# Mutating a minibinder against a polyketide cyclase

The target is a polyketide cyclase from Intrasporangiaceae, or possibly one domain of it. Its binding site combines loops and strand residues with a largely hydrophobic helical patch.

Target sequence: MITLAQFRTDVPVTPADLYARWADVDTHPQWSTDLAWTRLDEPVRLGARGKLKPKGGPTSRFEVTELVEGRTFADTTMLPGARLTFRHHAEPTDSGARVEVTVTVSGPLSGLWARILGPAATRDGVENDLARLVALISEDADTEVAR

Starting minibinder, 79 residues: SKEENEEDFKKIFEFFKEVVEEMEKEENAENAKKMYKYAKKLYDLLIELAEDKGVDVSEYEEEMKKYYNKMKELAKKYN

The two are predicted to dock like this:
Amino acid sequence: MITLAQFRTDVPVTPADLYARWADVDTHPQWSTDLAWTRLDEPVRLGARGKLKPKGGPTSRFEVTELVEGRTFADTTMLPGARLTFRHHAEPTDSGARVEVTVTVSGPLSGLWARILGPAATRDGVENDLARLVALISEDADTEVAR
Amino acid sequence: SKEENEEDFKKIFEFFKEVVEEMEKEENAENAKKMYKYAKKLYDLLIELAEDKGVDVSEYEEEMKKYYNKMKELAKKYN
């Protein structure tokens, strides 16, 4: 198993708000710019399966591999000879949440996929995605208050 | 091992062909350019397995050339 990216950051939104967006899989392209579309084939649950289409790659199958309400969401994408996991975790803080994002690749061809995917590009992508998600959540909160 | 490298080659070659076929269907120019970059990385890896790891690719050479040429032609449409 190879870690492509791992980082922690404090954000001014709650773990519940983050989890709600992570678990709402069909809406991931609203904040994850590398995705053209994502969908679950069934309601979200541990082991739920779906498909995703990256803008720069072919349609792939995935599964929900970790699910702890209000805290953790992980999905695992099937690659030839490997599995690519995006794990999102949030803990409450006085001003919002501390988020940990971990991206790993496992399986016989994991070393190959680590070279193709690239650790620096992977980290930049997930950091940018988290920043966009936080902005989206904050915009919804601002709209709700202005009503 | 040589057997492991041959199996790796086959898996990557099938995936490379899939990416090129998706690129052909892609209507968005920016997305097609991303697919080209991805396909090129896969192709460079196929060459590495053939040249640096000693994989005999003679039975795949004609199909490799076909898909490489298709990839390059598709890329010209978006440049």

All structures and outcomes here are computed, not measured, so real binding may differ. Each round tests a mutation in the current lead, the best design so far, beginning with the starting minibinder.

## Round 1: Glu22Asp

Problem: Glu22, in the binder's first helix, rests against target Pro58. Is predicted binding impaired by Glu22Asp?

Solution: Not at all; it is enhanced in the model, and the mutation is kept. Asp22 still meets Pro58, while binder Ile12 gains target Leu109. The shorter side chain may let the helix settle better.

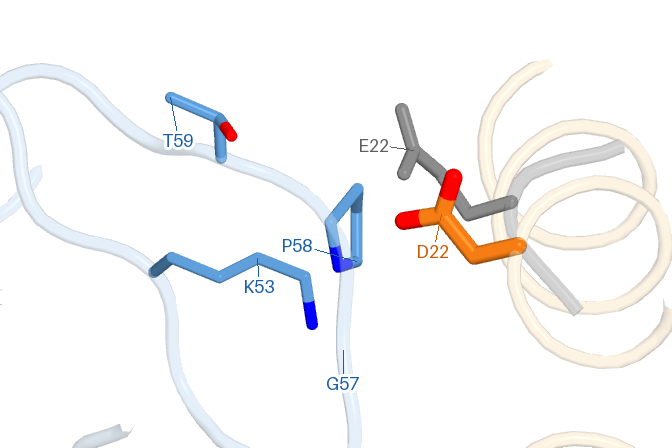
Glu22Asp near Lys53, Gly57, Pro58 and Thr59, with the old side chain gray, the new one orange and target residues blue. The close-ups each come from a single predicted structure, whose polar contacts are dashed; a bond that most other predictions lack is treated as absent in the text.

## Round 2: Phe15Val

Problem: Phe15, in the first helix, touches target Pro58, Pro80 and Trp113. Does Phe15Val make a weaker predicted binder?

Solution: Yes, weaker in the model, so the current lead stays. Valine reaches only Pro80. Lost packing may contribute, despite new contacts elsewhere, including a salt bridge from binder Lys34 to target Asp34.

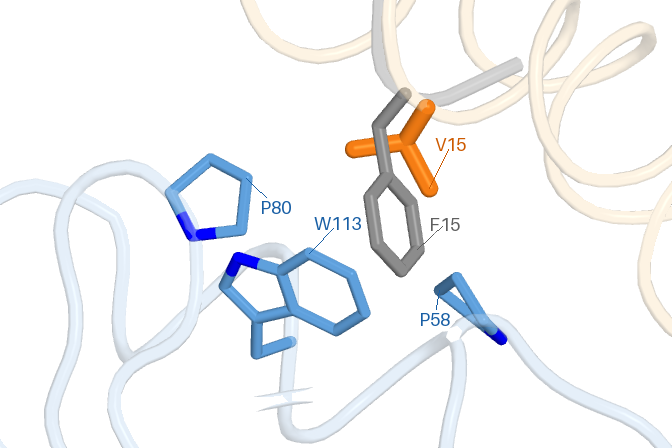
Phe15Val with target Pro58, Pro80 and Trp113.

## Round 3: Asp8Trp

Problem: Asp8, early in the first helix, lies against target Leu109. May I ask whether Asp8Trp is bad news for predicted binding?

Solution: Yes, the prediction is bad news, and Asp8 stays. Tryptophan keeps Leu109 and adds target Gly81 and Pro108, so the contacts leave the decline unexplained.

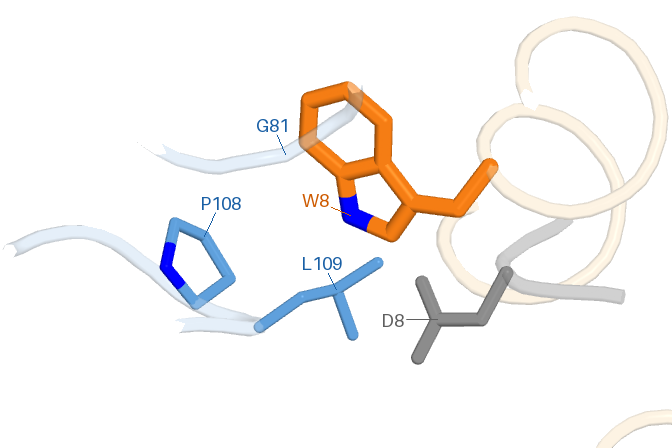
Asp8Trp with target Gly81, Pro108 and Leu109.

## Round 4: Glu48Leu

Problem: Glu48, in the binder's second helix, forms a salt bridge with target Arg115. Is the Glu48Leu variant predicted to bind more strongly?

Solution: No, it is predicted to bind more weakly and is dropped. Leucine only grazes Arg115, and losing the charge pair is the likely cost.

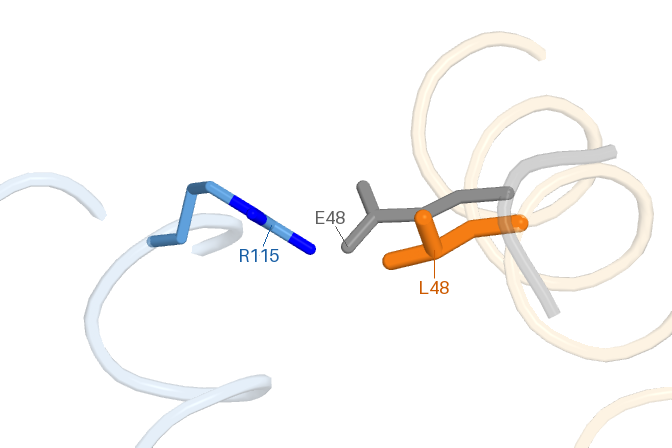
Glu48Leu with target Arg115.

## Round 5: Leu42Phe

Problem: Leu42, in the second helix, just brushes target Trp113 and Ile116. Gain, loss or no change from Leu42Phe?

Solution: A large predicted loss; leucine stays. Phenylalanine presses against both residues, but contacts rearrange elsewhere, with binder Ile12, Val19 and Tyr38 losing target Leu109, Pro58 and Gly57, respectively. The ring may wedge the surfaces out of alignment.

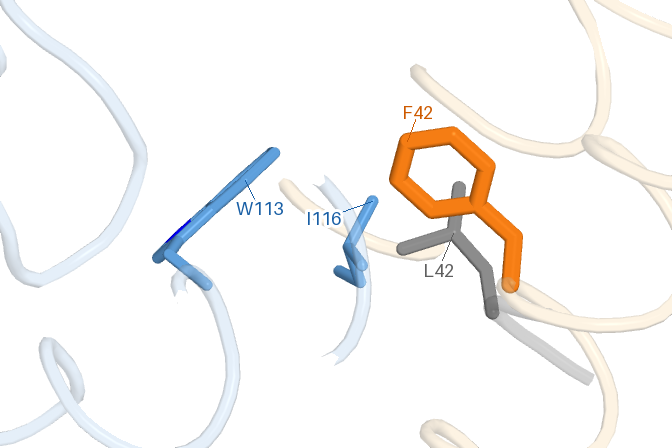
Leu42Phe with target Trp113 and Ile116.

## Round 6: Asn31Asp

Problem: Asn31, early in the second helix, leans on target Lys55. Is predicted binding impaired by Asn31Asp?

Solution: Yes, severely impaired in the model, and the mutation is discarded. An acid beside a lysine sounds attractive, but the binder cannot be placed reliably, leaving no trustworthy contacts to explain the result.

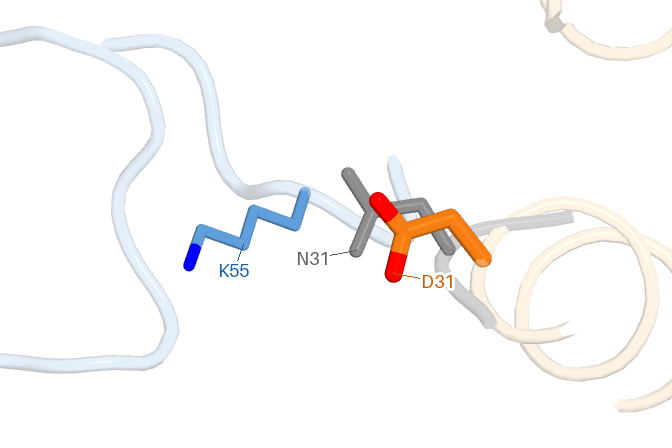
Asn31Asp with target Lys55.

## Round 7: Lys41Arg

Problem: Lys41, in the second helix, touches target Ile116 and hydrogen-bonds to its backbone. Does Lys41Arg make a weaker predicted binder?

Solution: No, a stronger one in the model, and it becomes the current lead. Arginine keeps the hydrogen bond, while binder Ile12 and Leu42 gain target Trp113, and binder Met35 gains target Gly57. Its broad guanidinium group may anchor the helix better.

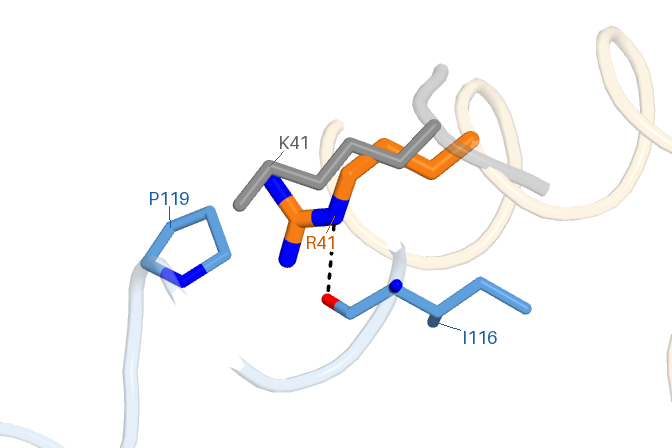
Lys41Arg with target Ile116 and Pro119.

## Round 8: Met35Tyr

Problem: Met35, in the second helix, covers target Gly56 and Gly57. Would Met35Tyr be bad news for predicted binding?

Solution: Yes, bad news in the model; methionine stays. Tyrosine adds target Pro58 and a hydrogen bond to the Gly57 backbone, but binder Tyr38 loses Gly57. The rigid ring may crowd its neighbour off the loop.

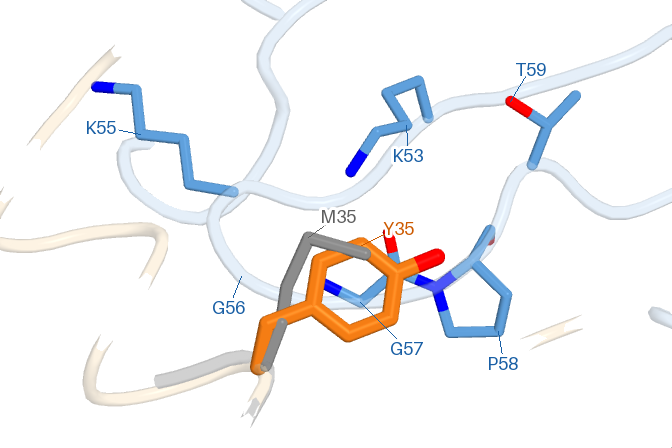
Met35Tyr beside the target stretch from Lys53 to Thr59.

## Round 9: Leu45Ala

Problem: Leu45, in the second helix, sits against target Leu112. Is the Leu45Ala variant predicted to bind more strongly?

Solution: Yes, predicted binding strengthens, and the mutation is carried forward. Alanine touches both Leu112 and target Ile116, and binder Ile12 also gains Leu112. Removing bulk probably lets the helices draw closer.

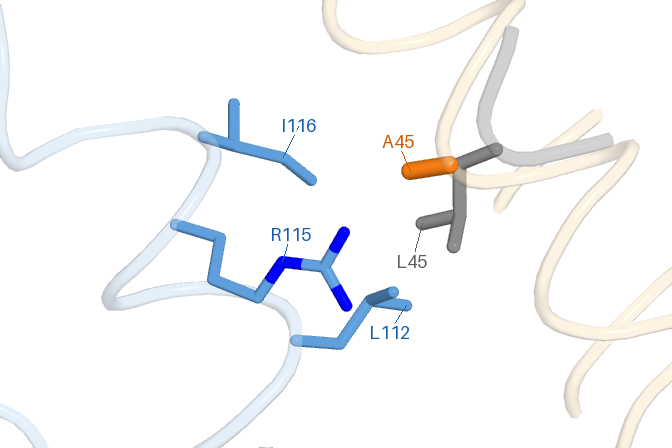
Leu45Ala with target Leu112, Arg115 and Ile116.

## Round 10: Arg41His

Problem: Binder Arg41 now touches target Ile116 and Pro119 and hydrogen-bonds to the Ile116 backbone. Gain, loss or no change from Arg41His?

Solution: A predicted loss, so arginine stays. Histidine keeps those contacts, yet binder Leu42 and Ala45 both lose Ile116. The shorter side chain may hold the bond only at the expense of nearby packing.

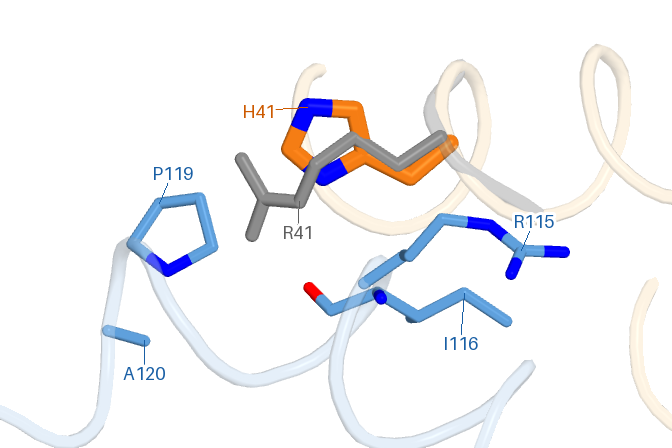
Arg41His with target Arg115, Ile116, Pro119 and Ala120.

## Round 11: Ala45Met

Problem: Binder Ala45 nestles against target Leu112 and Ile116. Is predicted binding impaired by Ala45Met?

Solution: Yes, greatly impaired in the model; alanine remains. Methionine keeps both partners, but binder Ile12 loses target Leu112 and Trp113, and binder Asp22 loses target Pro58. Like leucine, it probably takes up too much room.

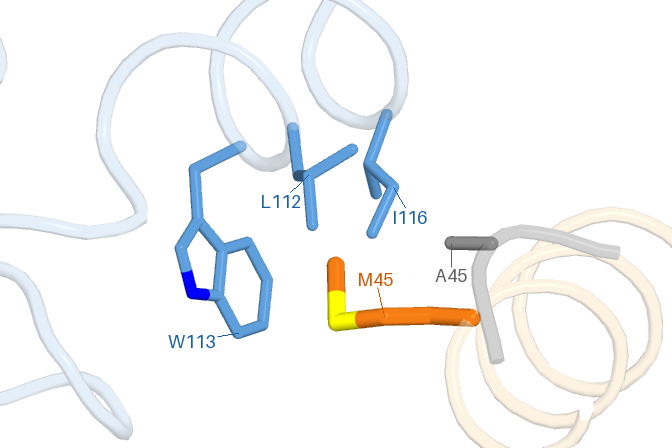
Ala45Met with target Leu112, Trp113 and Ile116.

## Round 12: Asn31Ile

Problem: Binder Asn31 still rests on target Lys55. Does Asn31Ile make a weaker predicted binder?

Solution: No, a stronger one by prediction, and it becomes the current lead. Isoleucine keeps Lys55, perhaps suiting the lysine's hydrocarbon stem. The pose also shifts, which complicates that explanation. Binder Lys11 gains target Pro80 and binder Glu18 gains target Gly57 and Pro58, while binder Ile12 and Val19 give up contacts.

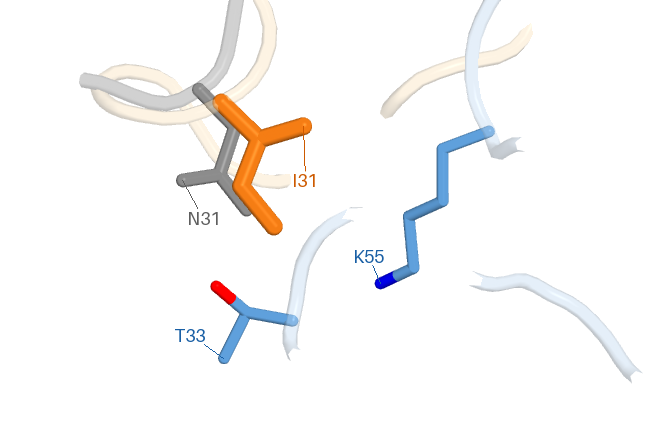
Asn31Ile with target Thr33 and Lys55, the old binder laid onto the new pose.

## Round 13: Arg41Met

Problem: Binder Arg41 now hydrogen-bonds to the backbone of target Ile116 and Leu117, and leans on Ile116. May I ask whether Arg41Met is bad news for predicted binding?

Solution: Yes, very bad news in the model, and arginine stays. Methionine still touches Ile116, but its side chain cannot donate hydrogen bonds. New polar contacts from binder Asp8 and Glu18 apparently cannot replace that anchor.

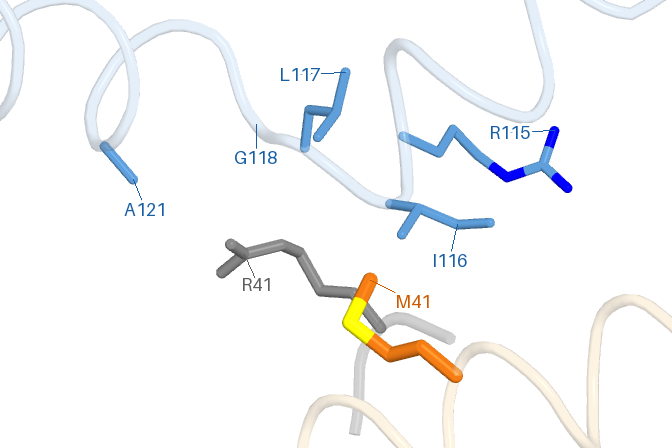
Arg41Met with target Arg115, Ile116, Leu117, Gly118 and Ala121.

## Round 14: Phe15Asn

Problem: Binder Phe15 now spans target Pro58, Leu79, Pro80 and Trp113. Is the Phe15Asn variant predicted to bind more strongly?

Solution: No, predicted binding is comparable, and the current lead stands. Asparagine keeps only Pro58, so the ring appears dispensable in this pose. Valine was tested on an earlier lead, and lost packing alone cannot explain both results.

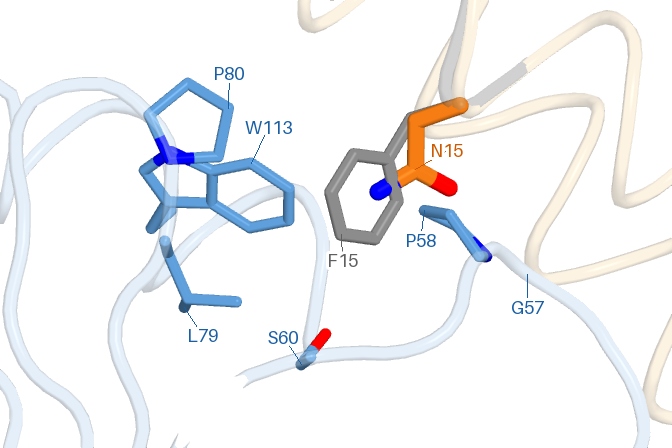
Phe15Asn with target Gly57, Pro58, Ser60, Leu79, Pro80 and Trp113.

## Round 15: Val19Arg

Problem: Val19, in the first helix, touches target Gly56. Gain, loss or no change from Val19Arg?

Solution: A predicted loss; valine stays. Arginine hydrogen-bonds to the backbone of target Lys55, and binder Glu18 pairs with target Lys53. However, binder Asp22 loses its hydrogen bond to target Gly57, and binder Ile31 and Leu49 lose packing. The long side chain may disturb the fit around the loop.

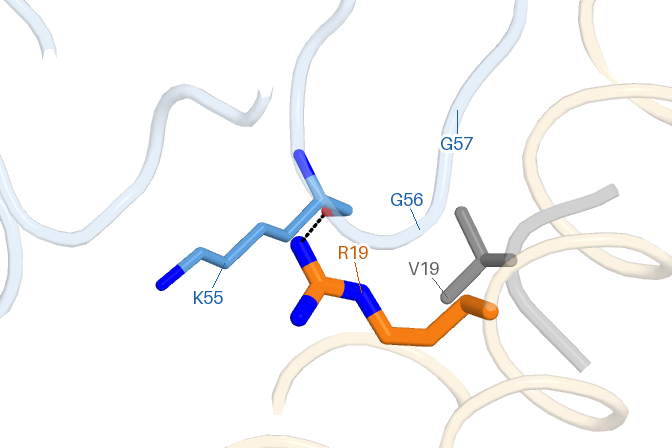
Val19Arg with target Lys55, Gly56 and Gly57.

## Round 16: Lys11Glu

Problem: Lys11, in the first helix, lies against target Pro80. Is predicted binding impaired by Lys11Glu?

Solution: No, it is preserved in the model, and the current lead is retained. Glutamate also rests on Pro80, suggesting that charge matters little against this uncharged ring.

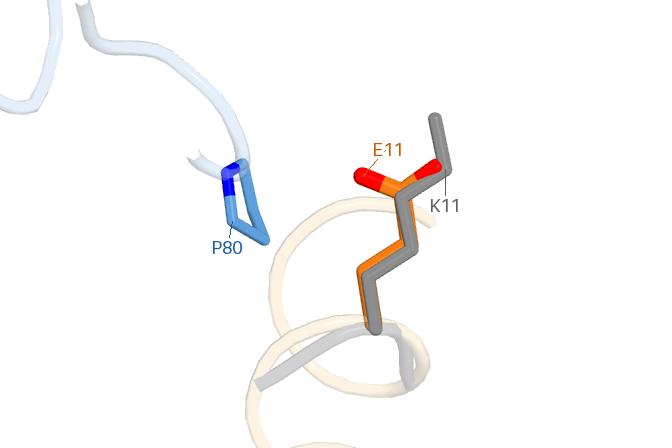
Lys11Glu with target Pro80.

## The resulting design

The best design carries Glu22Asp, Asn31Ile, Lys41Arg and Leu45Ala. It is predicted to bind far better than the start, with a confidently modelled interface.

Final sequence: SKEENEEDFKKIFEFFKEVVEDMEKEENAEIAKKMYKYAKRLYDALIELAEDKGVDVSEYEEEMKKYYNKMKELAKKYN

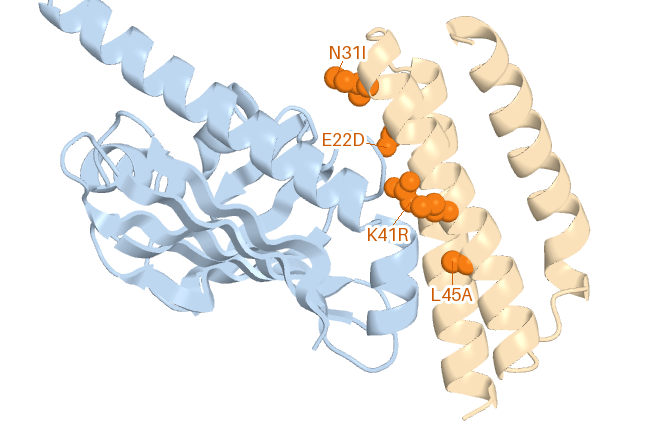
The final complex, with the target pale blue, the binder pale orange and side chains that differ from the start as orange spheres.

## What this target wants from a binder

Along the target's helical patch, the predictions favor close packing held by polar anchors. Binder position 41 does best with arginine, which bonds to the backbone of target Ile116 and Leu117, and binder Glu48 supplies a negative charge for target Arg115. Between them, the binder fares best with leucine at 42 against target Trp113 and Ile116, and small alanine at 45 against target Leu112 and Ile116.

At the target loop around Gly56, the predictions favor hydrophobic Ile31, flexible Met35 and compact Val19 on the binder. Its short, acidic Asp22 pairs with target Lys53 and bonds to the backbone of target Gly57. Binder position 11 tolerates either charge, and position 15 accepts asparagine in the final pose, although valine fares worse earlier.

The predictions disfavor aspartate at binder position 31, histidine or methionine at 41, leucine at 48, and the bulkier side chains tried at 8, 19, 35, 42 and 45. A residue that gains contacts of its own can still cost its neighbours theirs.